# Reshaping a nanobody interface, swap by swap

The nanobody covered a largely hydrophobic patch on its target, where a strand and its adjoining loop lay beside a helix rich in aromatic residues. The target is described only as a cytoplasmic protein, and this sequence may be one domain of it.

Target sequence: MKDYMENVLPLGSVVRVNFDEKVEYVITTRGVLLDDETFYDYGGVLHPVGLTAESYKLFNHSDIVEVKFEGYKNKIETQFAAKFKVWRNEFVEKVIEKNKEEKEEQLVEG

Starting nanobody: QVQLQESGGGLVQAGGSLRLSCAASGGTSSIVIMAWFRQAPGKAREFAAGIRWKGGKTDYEDSVKGRFTISRDNAKNTMYLQMNSLKPEDTAVYYCAAATVFYFGAGTNEGSYDYWGKGTQVTVSS

Here is the predicted structure of the unmutated complex.
Amino acid sequence: MKDYMENVLPLGSVVRVNFDEKVEYVITTRGVLLDDETFYDYGGVLHPVGLTAESYKLFNHSDIVEVKFEGYKNKIETQFAAKFKVWRNEFVEKVIEKNKEEKEEQLVEG
Amino acid sequence: QVQLQESGGGLVQAGGSLRLSCAASGGTSSIVIMAWFRQAPGKAREFAAGIRWKGGKTDYEDSVKGRFTISRDNAKNTMYLQMNSLKPEDTAVYYCAAATVFYFGAGTNEGSYDYWGKGTQVTVSS
């Protein structure tokens, strides 16, 4: 579902996510691309423990069910967020186009 | 473990060209991004050019844009840096680097790269 983003959350934001609703995560990373071209909007760590071998999780904005606290914003963060949204939207558009091609190929083979 | 080996460095006159190669081996299917960094005598190591392993999107440091071209040969697991219109200021040790995770905004930061070659010397005489 989430194919666009109104506002990217800043570092230090505290959120609850749909896959682990009993705990809160602190956002520590924005924009991760893995070796299989899977991308994630965020990386976060378990509040209040912070970074440990087991606490770091990757997730997308659409996984967030509640924003408990919105982190620090300044001019540099605003500029980063604008560039991130452009990059993310280009990546999302590429994935959508690839999915259309795969559906069209399946119909032709039919 | 990913292993990287640079080649193609040498001495060239200003205005000349060189092509650097970086051969990658061991675990190369996990590479997401590769880059060239360079270190001039007495200076910090700096980003020169990068290429995303899948999709092929490239990025260049401003001082080399238009003169250097980064590319990849998927069949050989090899990255190249074509360096044209070389200047004495391009004299440096050129390092190949690779990472298995790409972080937006961090591709020019050497700390984002886990695997490094030993470097190849490029010397541009005036």

All structures were computer models, and all effects on binding were predicted from them rather than measured. Numbering is sequential along each chain and follows no antibody scheme. Each round made swaps in the current lead, the best nanobody design up to that point.

## Round 1: R52F and G55S

In the binder's CDR2 loop, R52 rested on target L33, while G55 grazed target K94. By the model's reckoning, the R52F and G55S variant was a stronger binder, and it became the current lead.

F52 still rested on target L33, and S55 brushed target E37 and K94. A salt bridge between binder K57 and target E90 disappeared. Phenylalanine plausibly suited a leucine neighbour better than charged arginine did, though neither swap was tested alone.

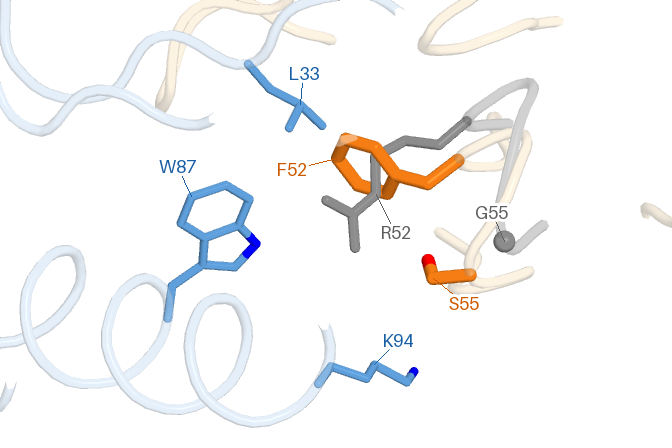
R52F and G55S beside target L33, W87 and K94, with old side chains gray, new ones orange and target residues blue. These views use one predicted model apiece and draw its polar contacts as dashes; only those that persist from model to model count as bonds in the text.

## Round 2: F104E

F104, in the binder's CDR3, nestled among target G31, F80, K83, F84 and W87, and its backbone hydrogen-bonded to that of G31. Following F104E, the nanobody was predicted to bind far less tightly, and the swap was dropped.

The model could not place the variant reliably. Replacing the ring with a carboxylate probably sacrificed hydrophobic packing and put a charge where burial is costly.

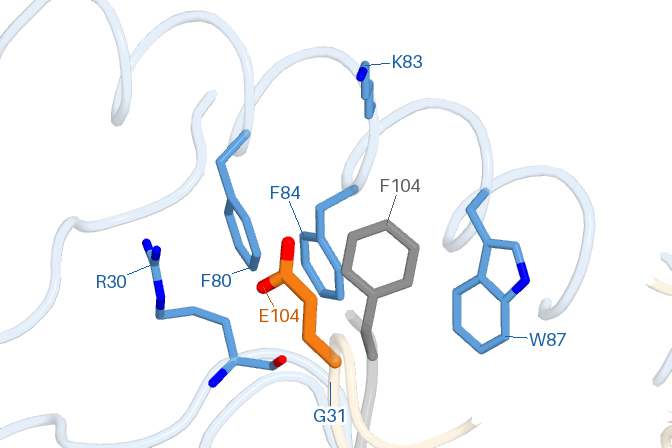
F104E overlaid on the earlier design's pose, among target G31, F80, K83, F84 and W87.

## Round 3: V32E and T100S

Binder V32, in CDR1, lay against target L33, L34 and D35, while T100 in CDR3 just reached target L34. In the prediction, V32E with T100S seemed to hurt binding badly, so the current lead stayed.

No dependable arrangement emerged. Glutamate beside two leucines and an aspartate was the likelier culprit, but T100S may have contributed.

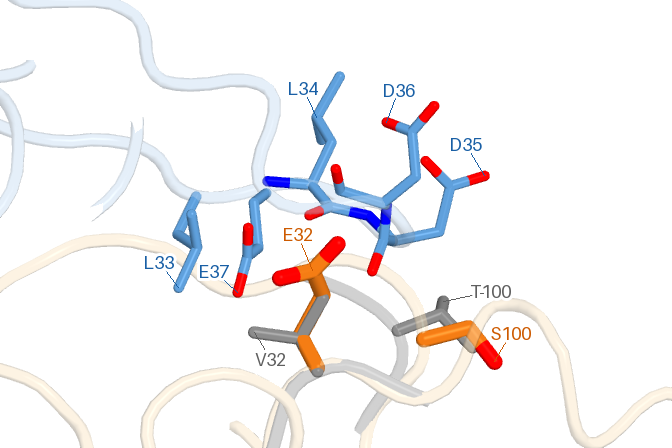
V32E and T100S overlaid on the earlier design's pose, beside target L33 through E37.

## Round 4: F102Y

Binder F102, in CDR3, made a backbone-to-backbone hydrogen bond with target L33 and leaned on both L33 and W87. The computed verdict on F102Y was that it made little difference, and it was not adopted.

Y102 kept the same contacts. The shared aromatic ring apparently did the packing, with no evident benefit from the hydroxyl.

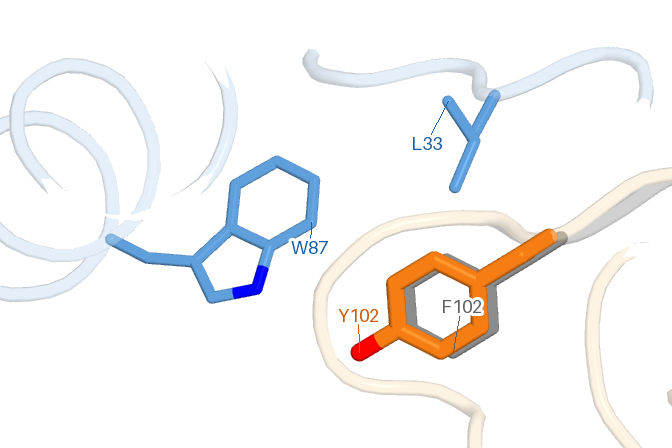
F102Y beside target L33 and W87.

## Round 5: S30R, I31L, V32F and F102Y

Binder S30 and I31, in CDR1, had no lasting target contact. Binder V32 met target L33 through D35, and F102 met target L33 and W87. The model rated the variant with all four swaps a far weaker binder, and it was set aside.

Its placement was uncertain. Since F102Y alone had been neutral, suspicion fell on V32F, whose ring may have crowded a space suited to valine. The other CDR1 swaps could not be excluded.

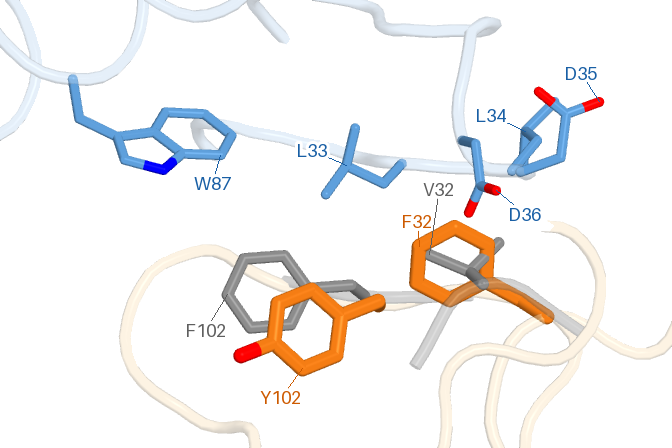
V32F and F102Y near target L33, L34, D35 and W87.

## Round 6: I31L, F102Y, N109L and S112A

Of these binder positions, only F102 steadily touched the target, at L33 and W87; I31 in CDR1 and N109 and S112 in CDR3 did not. After the four swaps, the nanobody was expected to bind more tightly, and all four entered the current lead.

Y102 preserved the existing contacts, the other three made no lasting ones, and binder K57 regained its salt bridge to target E90. Contacts at the swapped positions did not explain the gain, which may have come indirectly from loop shape.

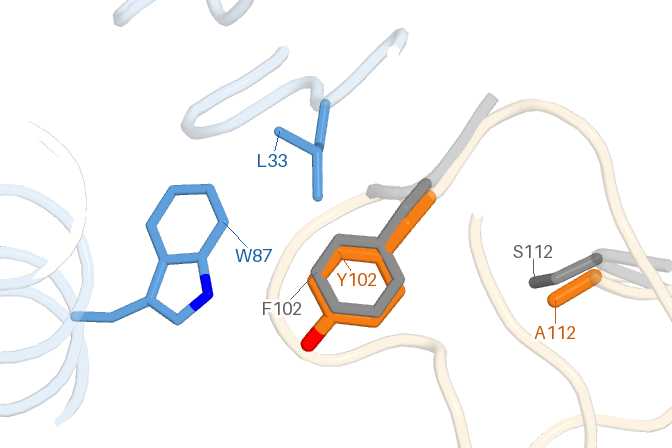
F102Y and S112A, shown with target L33 and W87.

## Round 7: F52R, V101I, Y102G and E110P

Binder F52 touched target L33. In CDR3, V101 touched target L34, Y102 lay on target L33 and W87, and E110 had no regular partner. Together, the swaps appeared to hurt modelled binding, and none was kept.

R52 lay against target W87 and formed a salt bridge with target E90. I101 still met target L34, and P110 remained unengaged. G102 retained the backbone bond to target L33 but lost the ring's packing, a loss the new salt bridge may have been unable to offset.

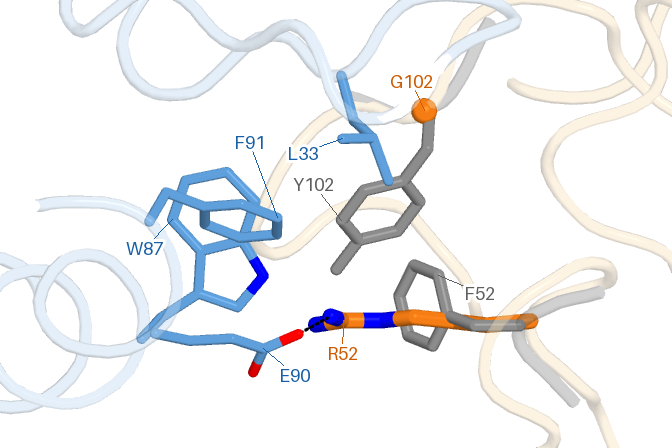
Y102G and F52R near target L33, W87, E90 and F91.

## Round 8: V32Y and T100R

Binder V32 sat against target L33 through D35, and T100 skimmed target L33 and L34. The prediction judged V32Y with T100R strongly detrimental, leaving the current lead unchanged.

The model found no convincing fit. Both swaps added bulk beside the same target strand, so crowding was a reasonable explanation.

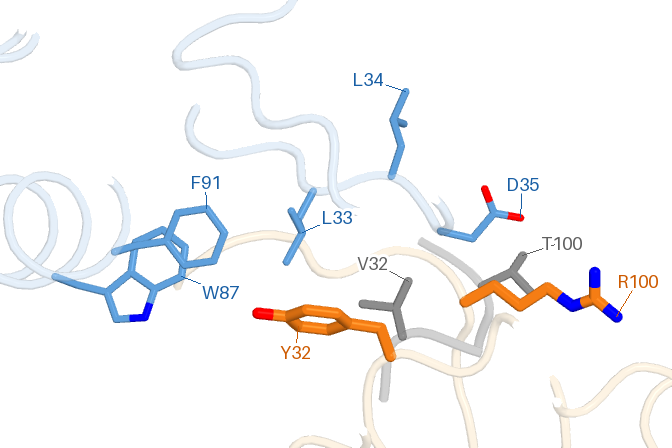
V32Y and T100R near target L33, L34, D35, W87 and F91.

## Round 9: K54H and Y103N

Binder K54, in CDR2, lightly contacted target D36, while Y103 in CDR3 pressed on the target's T29 and V32. By the model's estimate, K54H with Y103N gave a much weaker binder, which was discarded.

There was no trustworthy complex to inspect. Trading the large tyrosine ring for a small polar amide probably mattered more than changing the marginal lysine.

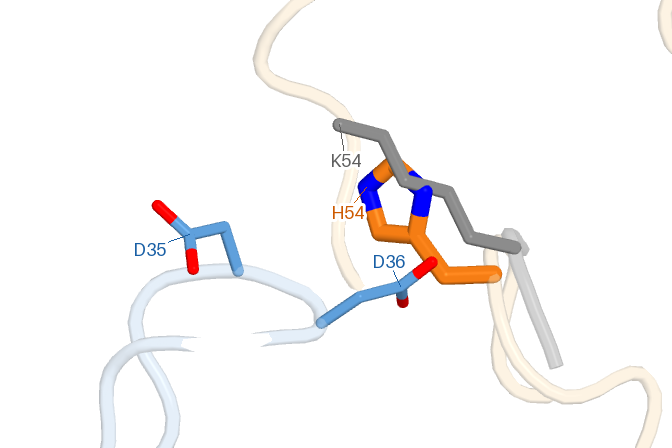
K54H overlaid on the earlier design's pose, beside target D35 and D36.

## Round 10: S55K, V101P, Y102F and F104L

Binder S55 grazed target K94, V101 met target L34, Y102 lay on target L33 and W87, and F104 occupied the target's aromatic pocket. Following these swaps, predicted binding was far looser, and the current lead held.

The variant could not be positioned with confidence. Proline may have distorted CDR3, and leucine may have filled the pocket poorly. Y102F was less suspect, given round 4.

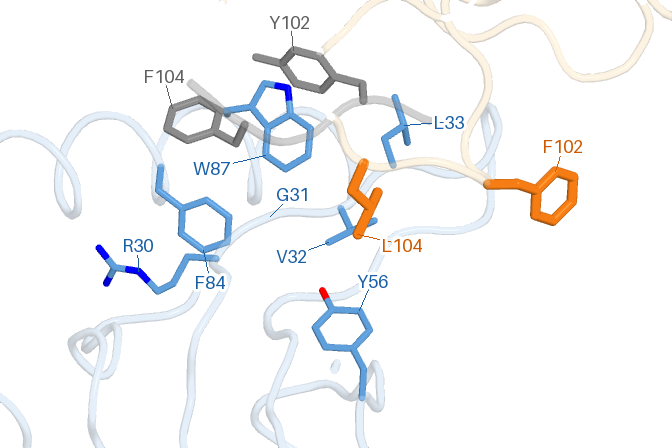
F104L and Y102F overlaid on the earlier design's pose, near target G31, L33, F84 and W87.

## Round 11: Y102S

Binder Y102 joined target L33 through its backbone and covered target L33 and W87 with its side chain. Y102S seemed to damage computed binding severely and was rejected.

No reliable placement was found. Serine can make the same backbone bond, so this lone swap pointed to the value of the ring. Glycine had lost that ring with a milder result in round 7, perhaps cushioned by its companion swaps.

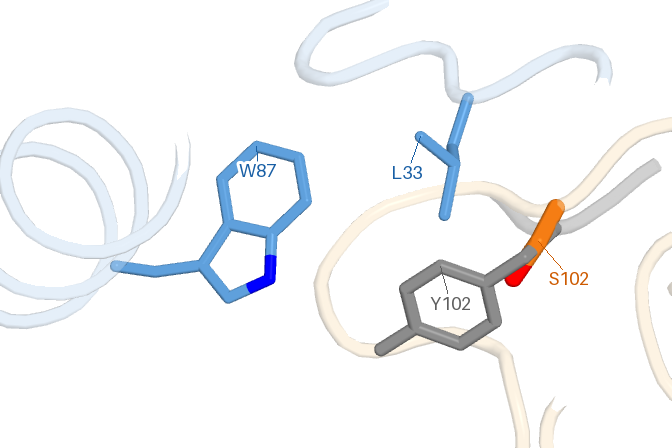
Y102S beside target L33 and W87.

## Round 12: F52E, S55K, Y102A and Y103E

Three binder rings were involved: F52 on target L33, Y102 on target L33 and W87, and Y103 on target T29 and V32. Binder S55 only brushed target K94. The modelled effect of the four swaps was highly detrimental, and none was carried forward.

E52 scarcely reached target W87, and K55 lay against target K94. A102 kept only its backbone bond, and E103 kept target T29 but lost target V32. Stripping so much aromatic surface from a hydrophobic patch was the likely cause.

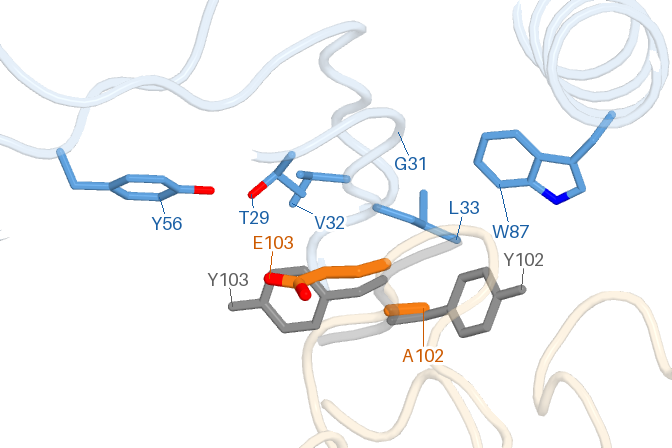
Y102A and Y103E near target T29, V32, L33 and W87.

## Round 13: F52R, S55G, T100K and Y102P

Binder F52 and Y102 both rested on target L33, with Y102 also reaching target W87. S55 skimmed target K94, and T100 skimmed target L33 and L34. The model reckoned this variant a far weaker binder, so the current lead remained.

Its binding geometry was unresolved. Two swaps undid round 1, while proline removed both the aromatic ring and the backbone NH at binder position 102, possibly disrupting the pairing with target L33.

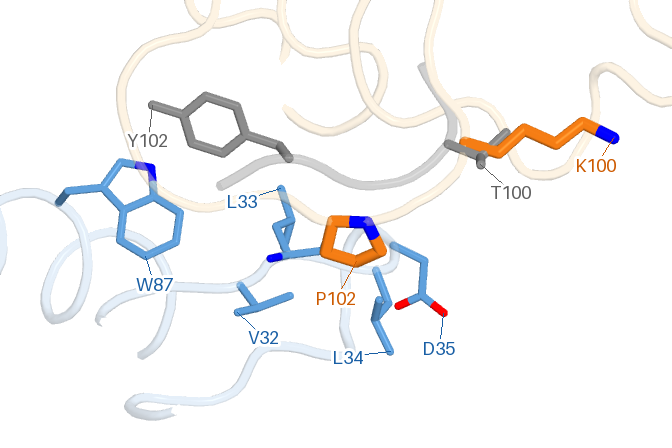
Y102P and T100K overlaid on the earlier design's pose, near target L33, L34 and W87.

## Round 14: F104E

Binder F104 still sat among target G31, F80, K83, F84 and W87. With F104E now made in the updated lead, the nanobody was predicted to bind far less tightly, and the swap was again dropped.

As in round 2, no credible complex formed in the model. The repeat suggested that this pocket disfavored glutamate despite the nearby target K83.

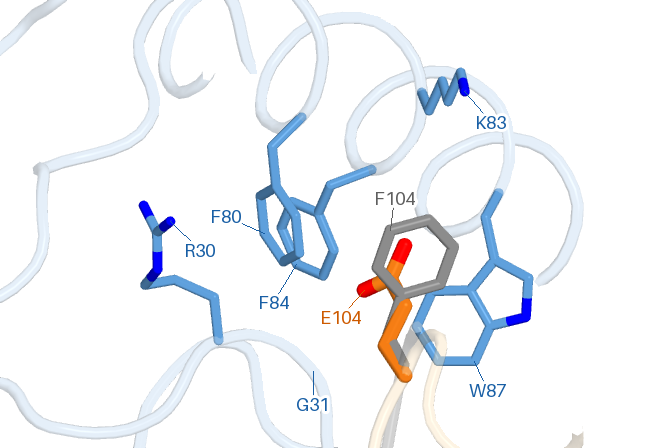
F104E superimposed on the earlier design's pose, with target G31, F80, K83, F84 and W87.

## Round 15: K57A

Binder K57, in CDR2, formed a salt bridge with target E90. K57A appeared to help predicted binding and joined the current lead.

A57 settled against target F91, which binder F52 now touched as well. Exposed salt bridges often contribute little because water competes for both charges, and the shorter side chain may have let CDR2 fit closer to the helix.

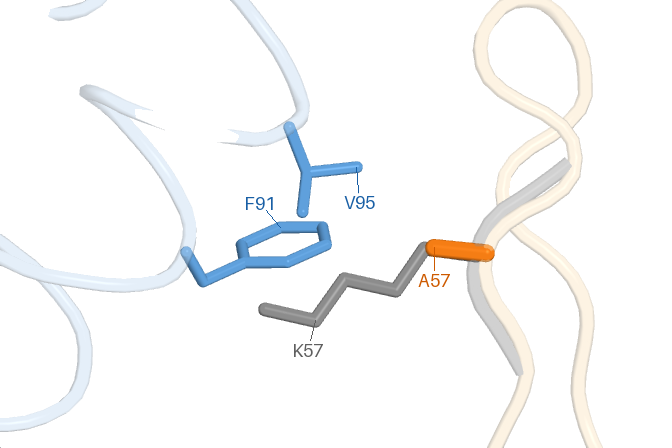
K57A near target F91 and V95, with the old binder overlaid on the new pose.

## Round 16: F52Y

Binder F52 lay against target L33 and F91. The computed verdict on F52Y was strongly detrimental, so phenylalanine stayed.

Y52 kept target L33 and gained packing and a hydrogen bond with target W87, but lost F91. Accommodating the hydroxyl may have pulled the ring from a better hydrophobic seat. The same chemical change had been neutral at binder position 102, showing how much the surroundings matter.

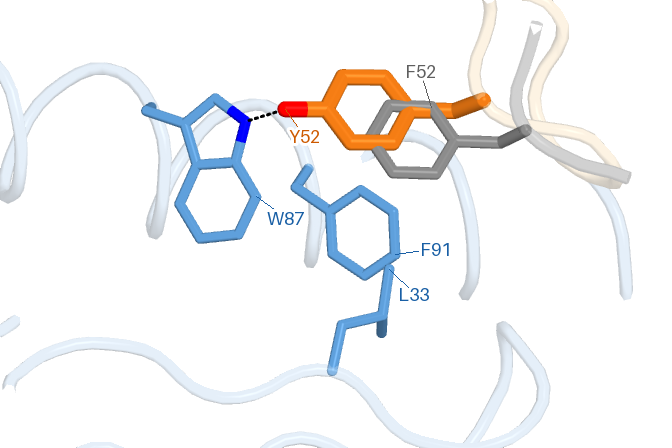
F52Y beside target L33, W87 and F91.

## The resulting design

The best design came from round 15 and carried I31L, R52F, G55S, K57A, F102Y, N109L and S112A. It was predicted to bind far better than the starting nanobody, with a confidently modelled interface.

Final nanobody: QVQLQESGGGLVQAGGSLRLSCAASGGTSSLVIMAWFRQAPGKAREFAAGIFWKSGATDYEDSVKGRFTISRDNAKNTMYLQMNSLKPEDTAVYYCAAATVYYFGAGTLEGAYDYWGKGTQVTVSS

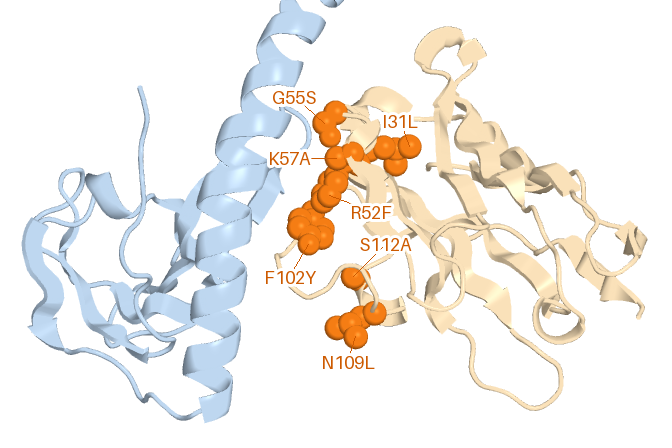
The whole final complex, with the target pale blue, the binder pale orange and side chains that differ from the start as orange spheres.

## What this target wants from a binder

The predictions favored a CDR3 that paired its backbone with target G31 and L33 and presented three aromatic rings. Binder F104 filled the pocket by target F80, F84 and W87, while phenylalanine or tyrosine at binder position 102 covered target L33 and W87. Binder Y103 covered target T29 and V32, although it was only ever changed alongside other residues.

Around that core, the favored binder had compact hydrophobic residues, V32 and V101, against target L34, with F52 and a small A57 against target F91. At the rim, binder S30 touched target D35, and binder K54 hydrogen-bonded to that residue's backbone and rested on target E37.

The predictions argued against glutamate at binder position 104, losing the ring at 102 and adding a hydroxyl to F52. Combined swaps also cautioned, less directly, against bulk or charge at binder positions 32 and 100, nonaromatic polar residues at 103, and proline at 101 or 102. Overall, they favored well-fitted hydrophobic packing over an extra salt bridge or hydrogen bond gained at its expense.